# Designing an antibody against an Enterococcus helix-turn-helix transcriptional regulator

Target sequence: MNSLKKARIEKGLSQKEAAKGIGISYSLLVKLENGLRGASDKNKVKIALFYDSTVQDIFFENSITNGEGVAR

Starting antibody Fv, with heavy and light chains each numbered sequentially: VH: QVQLKESGPGLVAPSQSLSITCTVSGFSLTSFGVHWVRQPPGKGLEWLGVIWSGGSTSYNSALMSRLSINRDNSKSQVFLKLNSLQTDDTAIYYCARKDRLIVLFGAYWGQGTLVTVSA VL: DIQMTQSPASLSASVGETVTITCRASENIGNLLAWYQHKQGKSPQLLVYNANNLAEGVPSRFSGSGSGTQFSLKINSLQPEDFGSYYCQHSSLDSATFGGGTKLEIK

The predicted pose of the binder on its target:
């Protein structure tokens, strides 16, 4: 489960609720959570604000890991 | 039943440090950021800073040299510390959280605590 | 940092009147603007988020409008409970800014 999807699930939100709150389409949120598309810089900010988090924590899928190497 | 409540010292002398605790209930600090806002007497609202759900902080640039925000997730407490107090730091201090369906903060507020900085 | 210029600073009006409060951002902030009501002795209350969405429980006589750099809060048919202070607010990931406030008083 990537950090974007995890953030939504931790707040108890459906994809439809989250997309509405963020101000993006349901289809776009589904694609973002499934890794099928990258978010624009503007959408990254809105998403991070919506989840009370940072762009790094939400969108850095292969950040430094707990004993795992960084992958790009 | 999201609740936030501020607890502060009431009266503090200049040059000392202010410590205020925001105790929260009905949510986890790892799920929502907590913002601090103050209002000096007769003046408007001033944002002080935030501790984000991941634990990182952002501060009002005018105050960042004197200000720190920390938390204890297990006690559901967020701490505001403001050093080198001046009389114009007199204000009602609030902690606040956003609604889970809204981008911007300020759906839930504590009742506020007055801090007076006076000799 | 983004500056939020709010006007007027104070406003007198009668029950039943319609008033408008404005807020200008120093740069384009899209629709990331909120409006708050703050009555003395109470905590601030969110009225409008994302420029034009009413918060839960807010009467429909309140409306927000605008995008980019120019925003307005309109209160139709003022009621006695509407007197108090009003603030616009913008947030980014590293800061938040309130407008200077508008004190709305009964005439």
């Amino acid at each position: 489960m990537n950090s974007l999807k995890k953030a939504r699930i931790e707040k108890g939100l459906s994809q439809k609720e989250a997309a509405k709150g963020i101000g993006i389409s349901y289809s776009l949120l589904v694609k973002l959570e499934n890794g099928l598309r990258g978010a624009s810089d503007k959408n990254k900010v809105k998403i991070a604000l919506f989840y009370d988090s940072t762009v790094q924590d939400i969108f850095f899928e292969n950040s430094i890991t707990n004993g795992e190497g960084v992958a790009r | 039943q999201v609740q936030l409540k501020e607890s502060g010292p009431g009266l503090v002398a200049p040059s000392q440090s202010l410590s205020i605790t925001c105790t929260v209930s009905g949510f986890s600090l790892t799920s929502f950021g907590v913002h601090w806002v103050r209002q000096p007497p007769g003046k408007g609202l001033e944002w002080l800073g935030v501790i984000w759900s991941g634990g990182s902080t952002s501060y009002n640039s005018a105050l960042m040299s004197r200000l720190s925000i920390n938390r204890d997730n297990s006690k559901s407490q967020v701490f505001l510390k403001l050093n080198s107090l001046q009389t114009d730091d007199t204000a009602i201090y609030y902690c606040a959280r956003k609604d889970r369906l809204i981008v911007l903060f300020g759906a839930y507020w504590g009742q506020g605590t007055l801090v007076t900085v006076s000799a | 940092d983004i500056q939020m210029t709010q006007s007027p600073a104070s406003l007198s009006a009668s029950v039943g009147e319609t008033v408008t409060i404005t807020c200008r951002a120093s740069e384009n902030i899209g629709n990331l603007l909120a409006w708050y009501q703050h009555k003395q002795g109470k905590s601030p209350q969110l009225l409008v988020y994302n420029a034009n969405n009413l918060a839960e429980g807010v009467p429909s006589r309140f409306s927000g409008s605008g995008s980019g750099t120019q925003f307005s809060l309109k209160i139709n048919s003022l009621q006695p409970e509407d007197f108090g202070s009003y603030y616009c607010q913008h947030s980014s990931l590293d800061s938040a800014t309130f407008g200077g406030g508008t004190k709305l008083e009964i005439k």

All structures and binding changes here are computed predictions, not laboratory measurements.

## CDR-H3, CDR-L1 and CDR-H1

Does lysine in place of heavy Arg100 make a better binder than the starting design?

Prediction: No, they are about on par. The model cannot place the starting antibody reliably on the target. Lysine keeps the positive charge in CDR-H3 and lies against target Leu13, but earns no advantage.

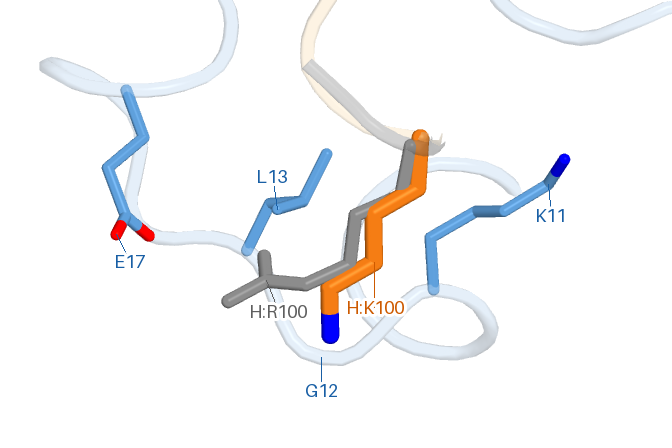
Lysine (orange) in place of heavy Arg100 (gray), with target Lys11, Gly12, Leu13 and Glu17 (blue). In every panel, a dashed line is a polar contact in that particular model; the text goes by what most predictions agree on, which may be fewer bonds.

Does methionine in place of light Leu32 cost any binding?

Prediction: No, binding holds about level. One hydrophobic CDR-L1 side chain replaces another, and the docking remains uncertain.

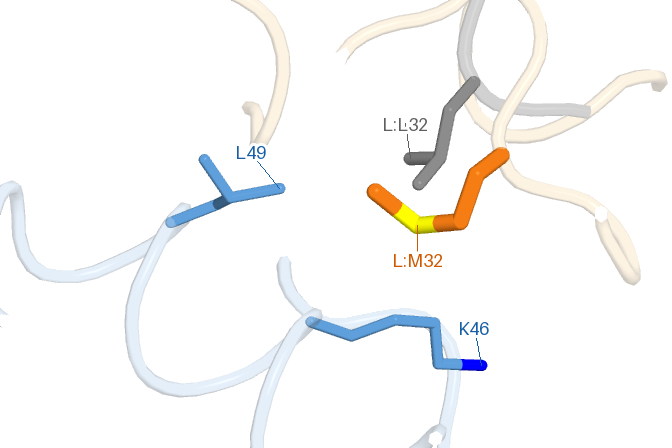
Methionine in place of light Leu32, with target Lys46 and Leu49.

Is alanine in place of heavy Ser31 bad news for binding?

Prediction: No, it is roughly neutral. CDR-H1 loses a hydroxyl group, but neither version docks convincingly enough to reveal its role.

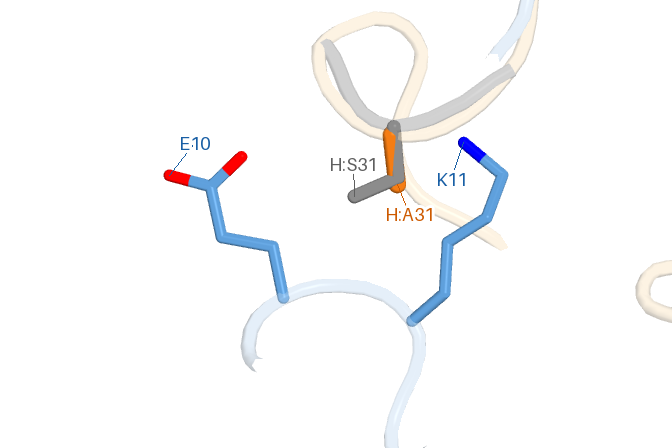
Alanine in place of heavy Ser31, with target Glu10 and Lys11.

With glycine in place of heavy Ile102, which way would binding move?

Prediction: Probably nowhere. Removing this CDR-H3 side chain leaves the placement unresolved, and the starting design remains the best so far.

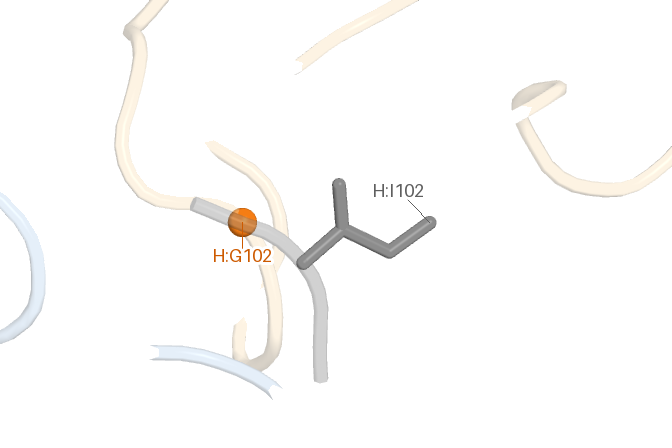
Glycine in place of heavy Ile102, with no target residue close enough to draw.

## CDR-H2 and CDR-H1

Is binding preserved, improved or reduced with threonine in place of heavy Ser53?

Prediction: Improved. The antibody now has a credible position, with this CDR-H2 threonine resting against Asp52 in a target loop. Both its backbone and its side chain hydrogen-bond to that residue's backbone. Threonine keeps serine's hydroxyl and adds a methyl group, which may steady the arrangement. The substitution is carried forward.

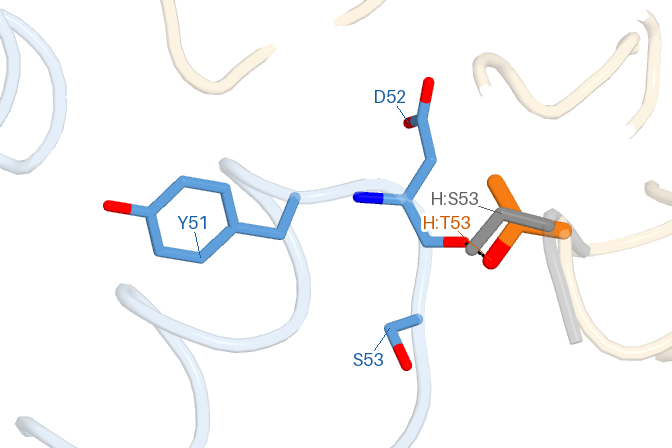
Threonine in place of heavy Ser53, with target Tyr51, Asp52 and Ser53.

Does serine in place of heavy Gly33 beat the best design so far?

Prediction: Yes, it is the better binder. Glycine in CDR-H1 offers target Asp52 only a backbone hydrogen bond. Serine keeps that bond, adds a side-chain one and fits against the aspartate, a natural partner for a hydroxyl.

The surroundings shift too. Heavy Phe32 now meets target Asp52, heavy Trp52 meets target Ser53, and light Leu93 meets target Val55. Light Leu32 leaves target Leu49, and light Asn50 loses its hydrogen bond to the target's Gly21 backbone. The serine joins heavy Thr53 in the best design so far.

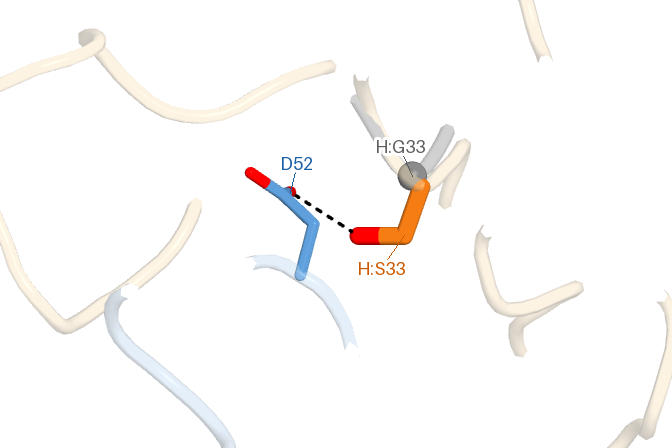
Serine in place of heavy Gly33, with target Asp52.

On this background, does alanine in place of heavy Ser31 cost any binding?

Prediction: Yes, some binding is lost. Both residues hydrogen-bond to target Lys11 through their backbone, and heavy Phe32 even gains contact with that lysine, so the contacts do not explain the drop. The earlier neutral result may simply reflect an antibody that had no settled position. Serine stays.

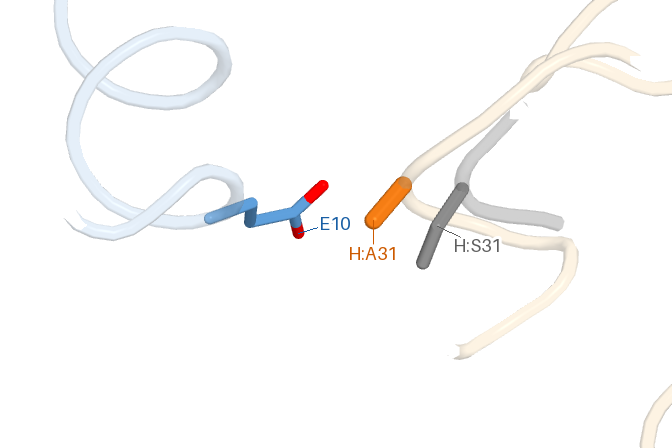
Alanine in place of heavy Ser31, with target Glu10.

## CDR-H3 and CDR-H2

Is tyrosine in place of heavy Asp99 bad news for binding?

Prediction: Yes, binding suffers badly. The aspartate makes no persistent contact with the target, yet with tyrosine the model no longer docks the antibody reliably. Perhaps aspartate supports the shape of CDR-H3, or the ring is too large to fit.

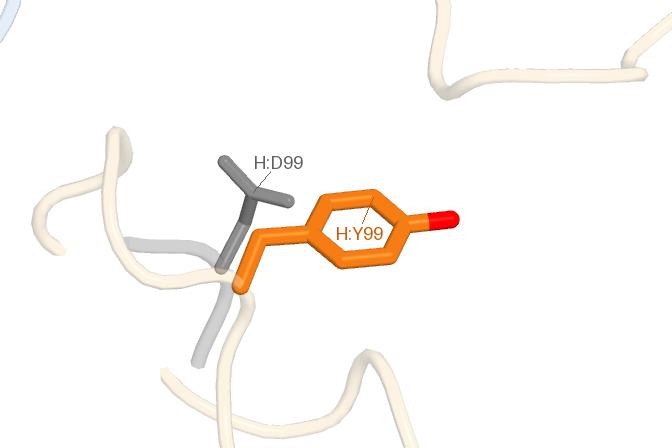
Tyrosine in place of heavy Asp99, with no target residue close enough to draw.

Where would isoleucine in place of heavy Lys98 take binding?

Prediction: Sharply downward, most likely. This CDR-H3 lysine forms a salt bridge with target Asp52, hydrogen-bonds to the backbone of target Phe50 and lies against both. Those interactions apparently outweigh its closeness to the like-charged target Lys11. Isoleucine can supply neither the charge nor the side-chain hydrogen bond, and the docking becomes uncertain.

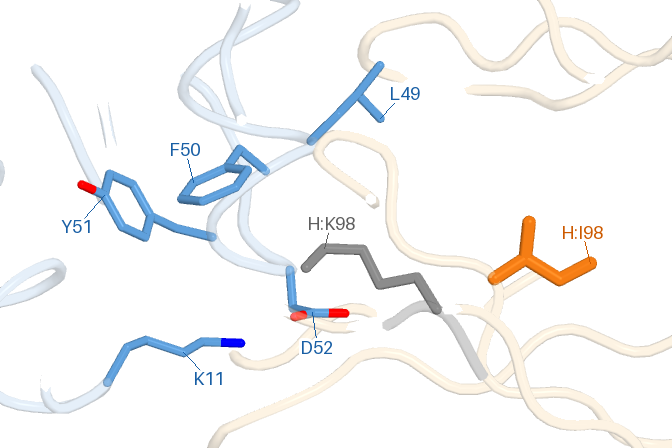
Isoleucine in place of heavy Lys98, overlaid on the earlier design's pose, with target Lys11, Leu49, Phe50, Tyr51 and Asp52.

Does leucine in place of heavy Gly54 preserve, improve or reduce binding?

Prediction: It reduces binding greatly. Glycine in CDR-H2 only grazes target Asp57, whereas leucine presses against it. A hydrophobic group is a poor neighbour for a carboxylate, and the loop may also need glycine's backbone freedom.

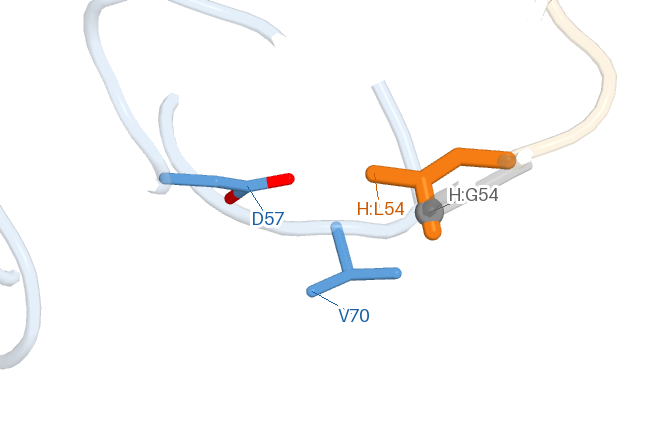
Leucine in place of heavy Gly54, with target Asp57 and Val70.

Does tyrosine in place of heavy Leu101 give a better binder?

Prediction: No, a much poorer one. This CDR-H3 leucine lightly brushes target Leu13, Gly21 and Phe50. Tyrosine leans on target Leu13 and Glu17 instead, while heavy Phe32 gains contact with target Lys11. Closer contact evidently need not mean a better fit.

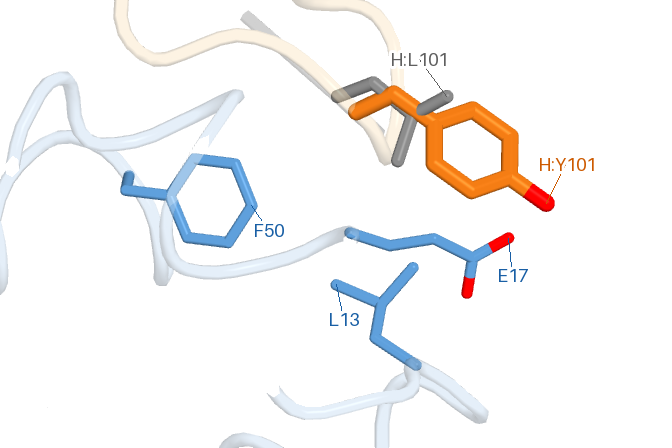
Tyrosine in place of heavy Leu101, with target Leu13, Glu17 and Phe50.

Is there a cost to isoleucine in place of heavy Leu101?

Prediction: Yes, a large loss of binding. Leucine's light contacts give way to an unresolved complex. Isoleucine is the same size but branches nearer the backbone, so taken with tyrosine, it suggests that this position depends on leucine's particular shape. None of the substitutions in this section is kept.

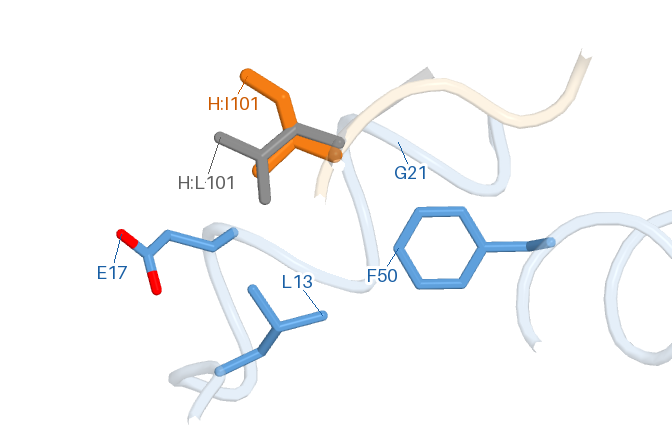
Isoleucine in place of heavy Leu101, with target Leu13, Glu17, Gly21 and Phe50.

## CDR-L3 and the heavy loops

Is serine in place of light Leu93 bad news for binding?

Prediction: No, it is good news: binding rises. This CDR-L3 leucine sits against target Val45, Ala48, Leu49 and Val55, while serine only skims the two valines. Giving up hydrophobic contact usually hurts, so the contacts alone do not explain the gain. The smaller side chain may relieve crowding. This variant becomes the best design so far.

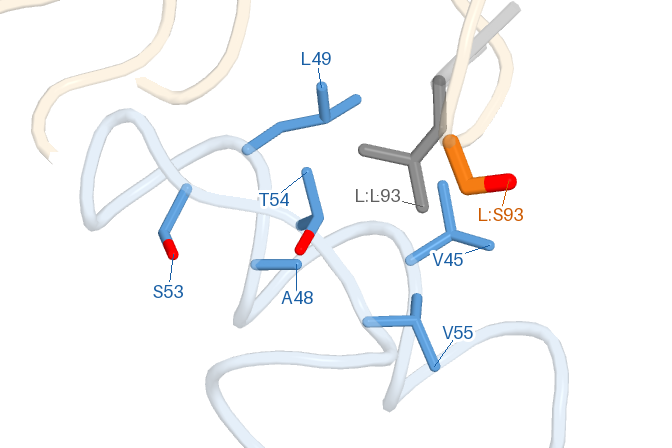
Serine in place of light Leu93, with target Val45, Ala48, Leu49, Ser53, Thr54 and Val55.

With light Ser93 present, which way would tyrosine in place of heavy Leu101 move binding?

Prediction: Downward, most likely. Tyrosine trades leucine's glancing contacts with target Leu13, Gly21 and Phe50 for firmer contact with Leu13 alone. The loss is less severe than before, but again points to a preference for leucine's shape.

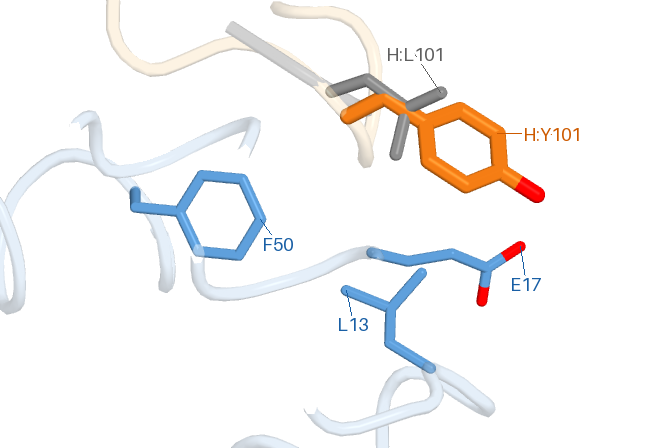
Tyrosine in place of heavy Leu101, with target Leu13, Glu17 and Phe50.

On the same background, is binding preserved, improved or reduced with leucine in place of heavy Gly54?

Prediction: Reduced, though less steeply than before. Glycine here has no lasting target contact. Leucine again meets target Asp57, and heavy Arg100 loses its contact with target Leu13, hinting that the added bulk shifts the antibody.

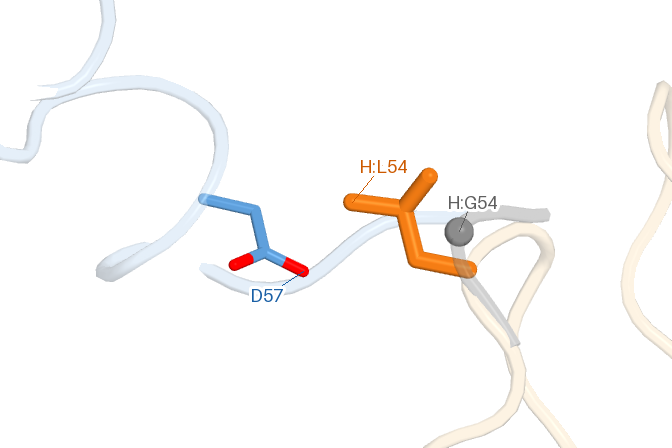
Leucine in place of heavy Gly54, with target Asp57.

Does proline in place of heavy Phe105 improve on the best design so far?

Prediction: No, it is a poorer binder. Neither residue touches the target consistently, so the effect is probably indirect. Proline restricts the backbone and removes an aromatic ring that may support CDR-H3. Phenylalanine stays.

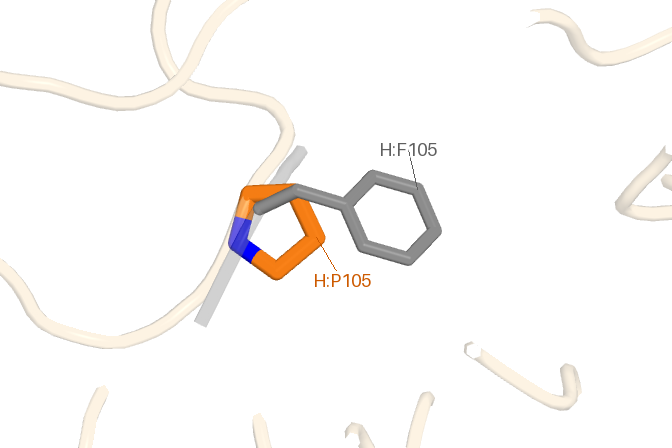
Proline in place of heavy Phe105, with no target residue close enough to draw.

## What the predictions favor for this target

The best design overall carries threonine in place of heavy Ser53, serine in place of heavy Gly33 and serine in place of light Leu93. It is predicted to bind far better than the starting antibody, with moderate confidence in the modelled interface.

Final sequences: VH: QVQLKESGPGLVAPSQSLSITCTVSGFSLTSFSVHWVRQPPGKGLEWLGVIWTGGSTSYNSALMSRLSINRDNSKSQVFLKLNSLQTDDTAIYYCARKDRLIVLFGAYWGQGTLVTVSA VL: DIQMTQSPASLSASVGETVTITCRASENIGNLLAWYQHKQGKSPQLLVYNANNLAEGVPSRFSGSGSGTQFSLKINSLQPEDFGSYYCQHSSSDSATFGGGTKLEIK

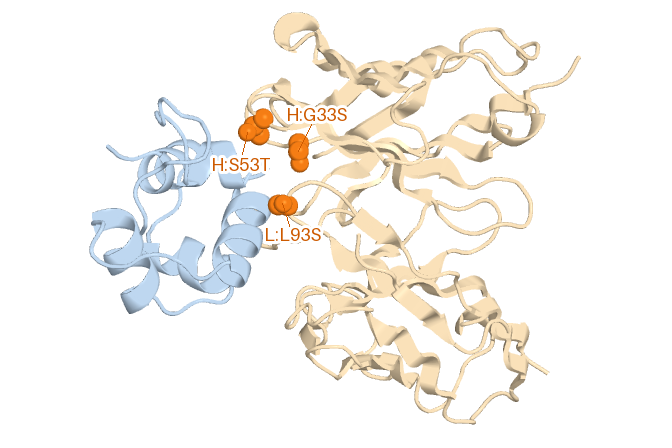
The final complex, with the target pale blue, the binder pale orange and the side chains that differ from the start as orange spheres.

The predictions favor an interface centred on target Asp52, with small hydroxyl-bearing residues at heavy 33 and 53 for hydrogen bonds and a positive lysine at heavy 98 for the salt bridge. The aromatic heavy Phe32 and Trp52 flank it, the tryptophan covering target Leu49 and Asp52 through Thr54.

Around this centre, heavy Val103 meets the hydrophobic target Ile22, Leu49 and Phe50. Heavy Arg100 hydrogen-bonds to the backbone of target Lys11 and Gly12, and heavy Ser31 bonds through its own backbone to Lys11. Light Asn28 hydrogen-bonds to target Lys42, and light Leu32 rests on target Lys46. These are modelled contacts, and most were not tested by substitution in a well-docked design.

The predictions also favor small serine over leucine at light 93, and keeping heavy Ser31, Gly54, Asp99, Leu101 and Phe105, even where they make little contact. They argue against removing the charge at heavy 98, putting hydrophobic bulk beside target Asp57, or reshaping CDR-H3 simply to touch more of the target.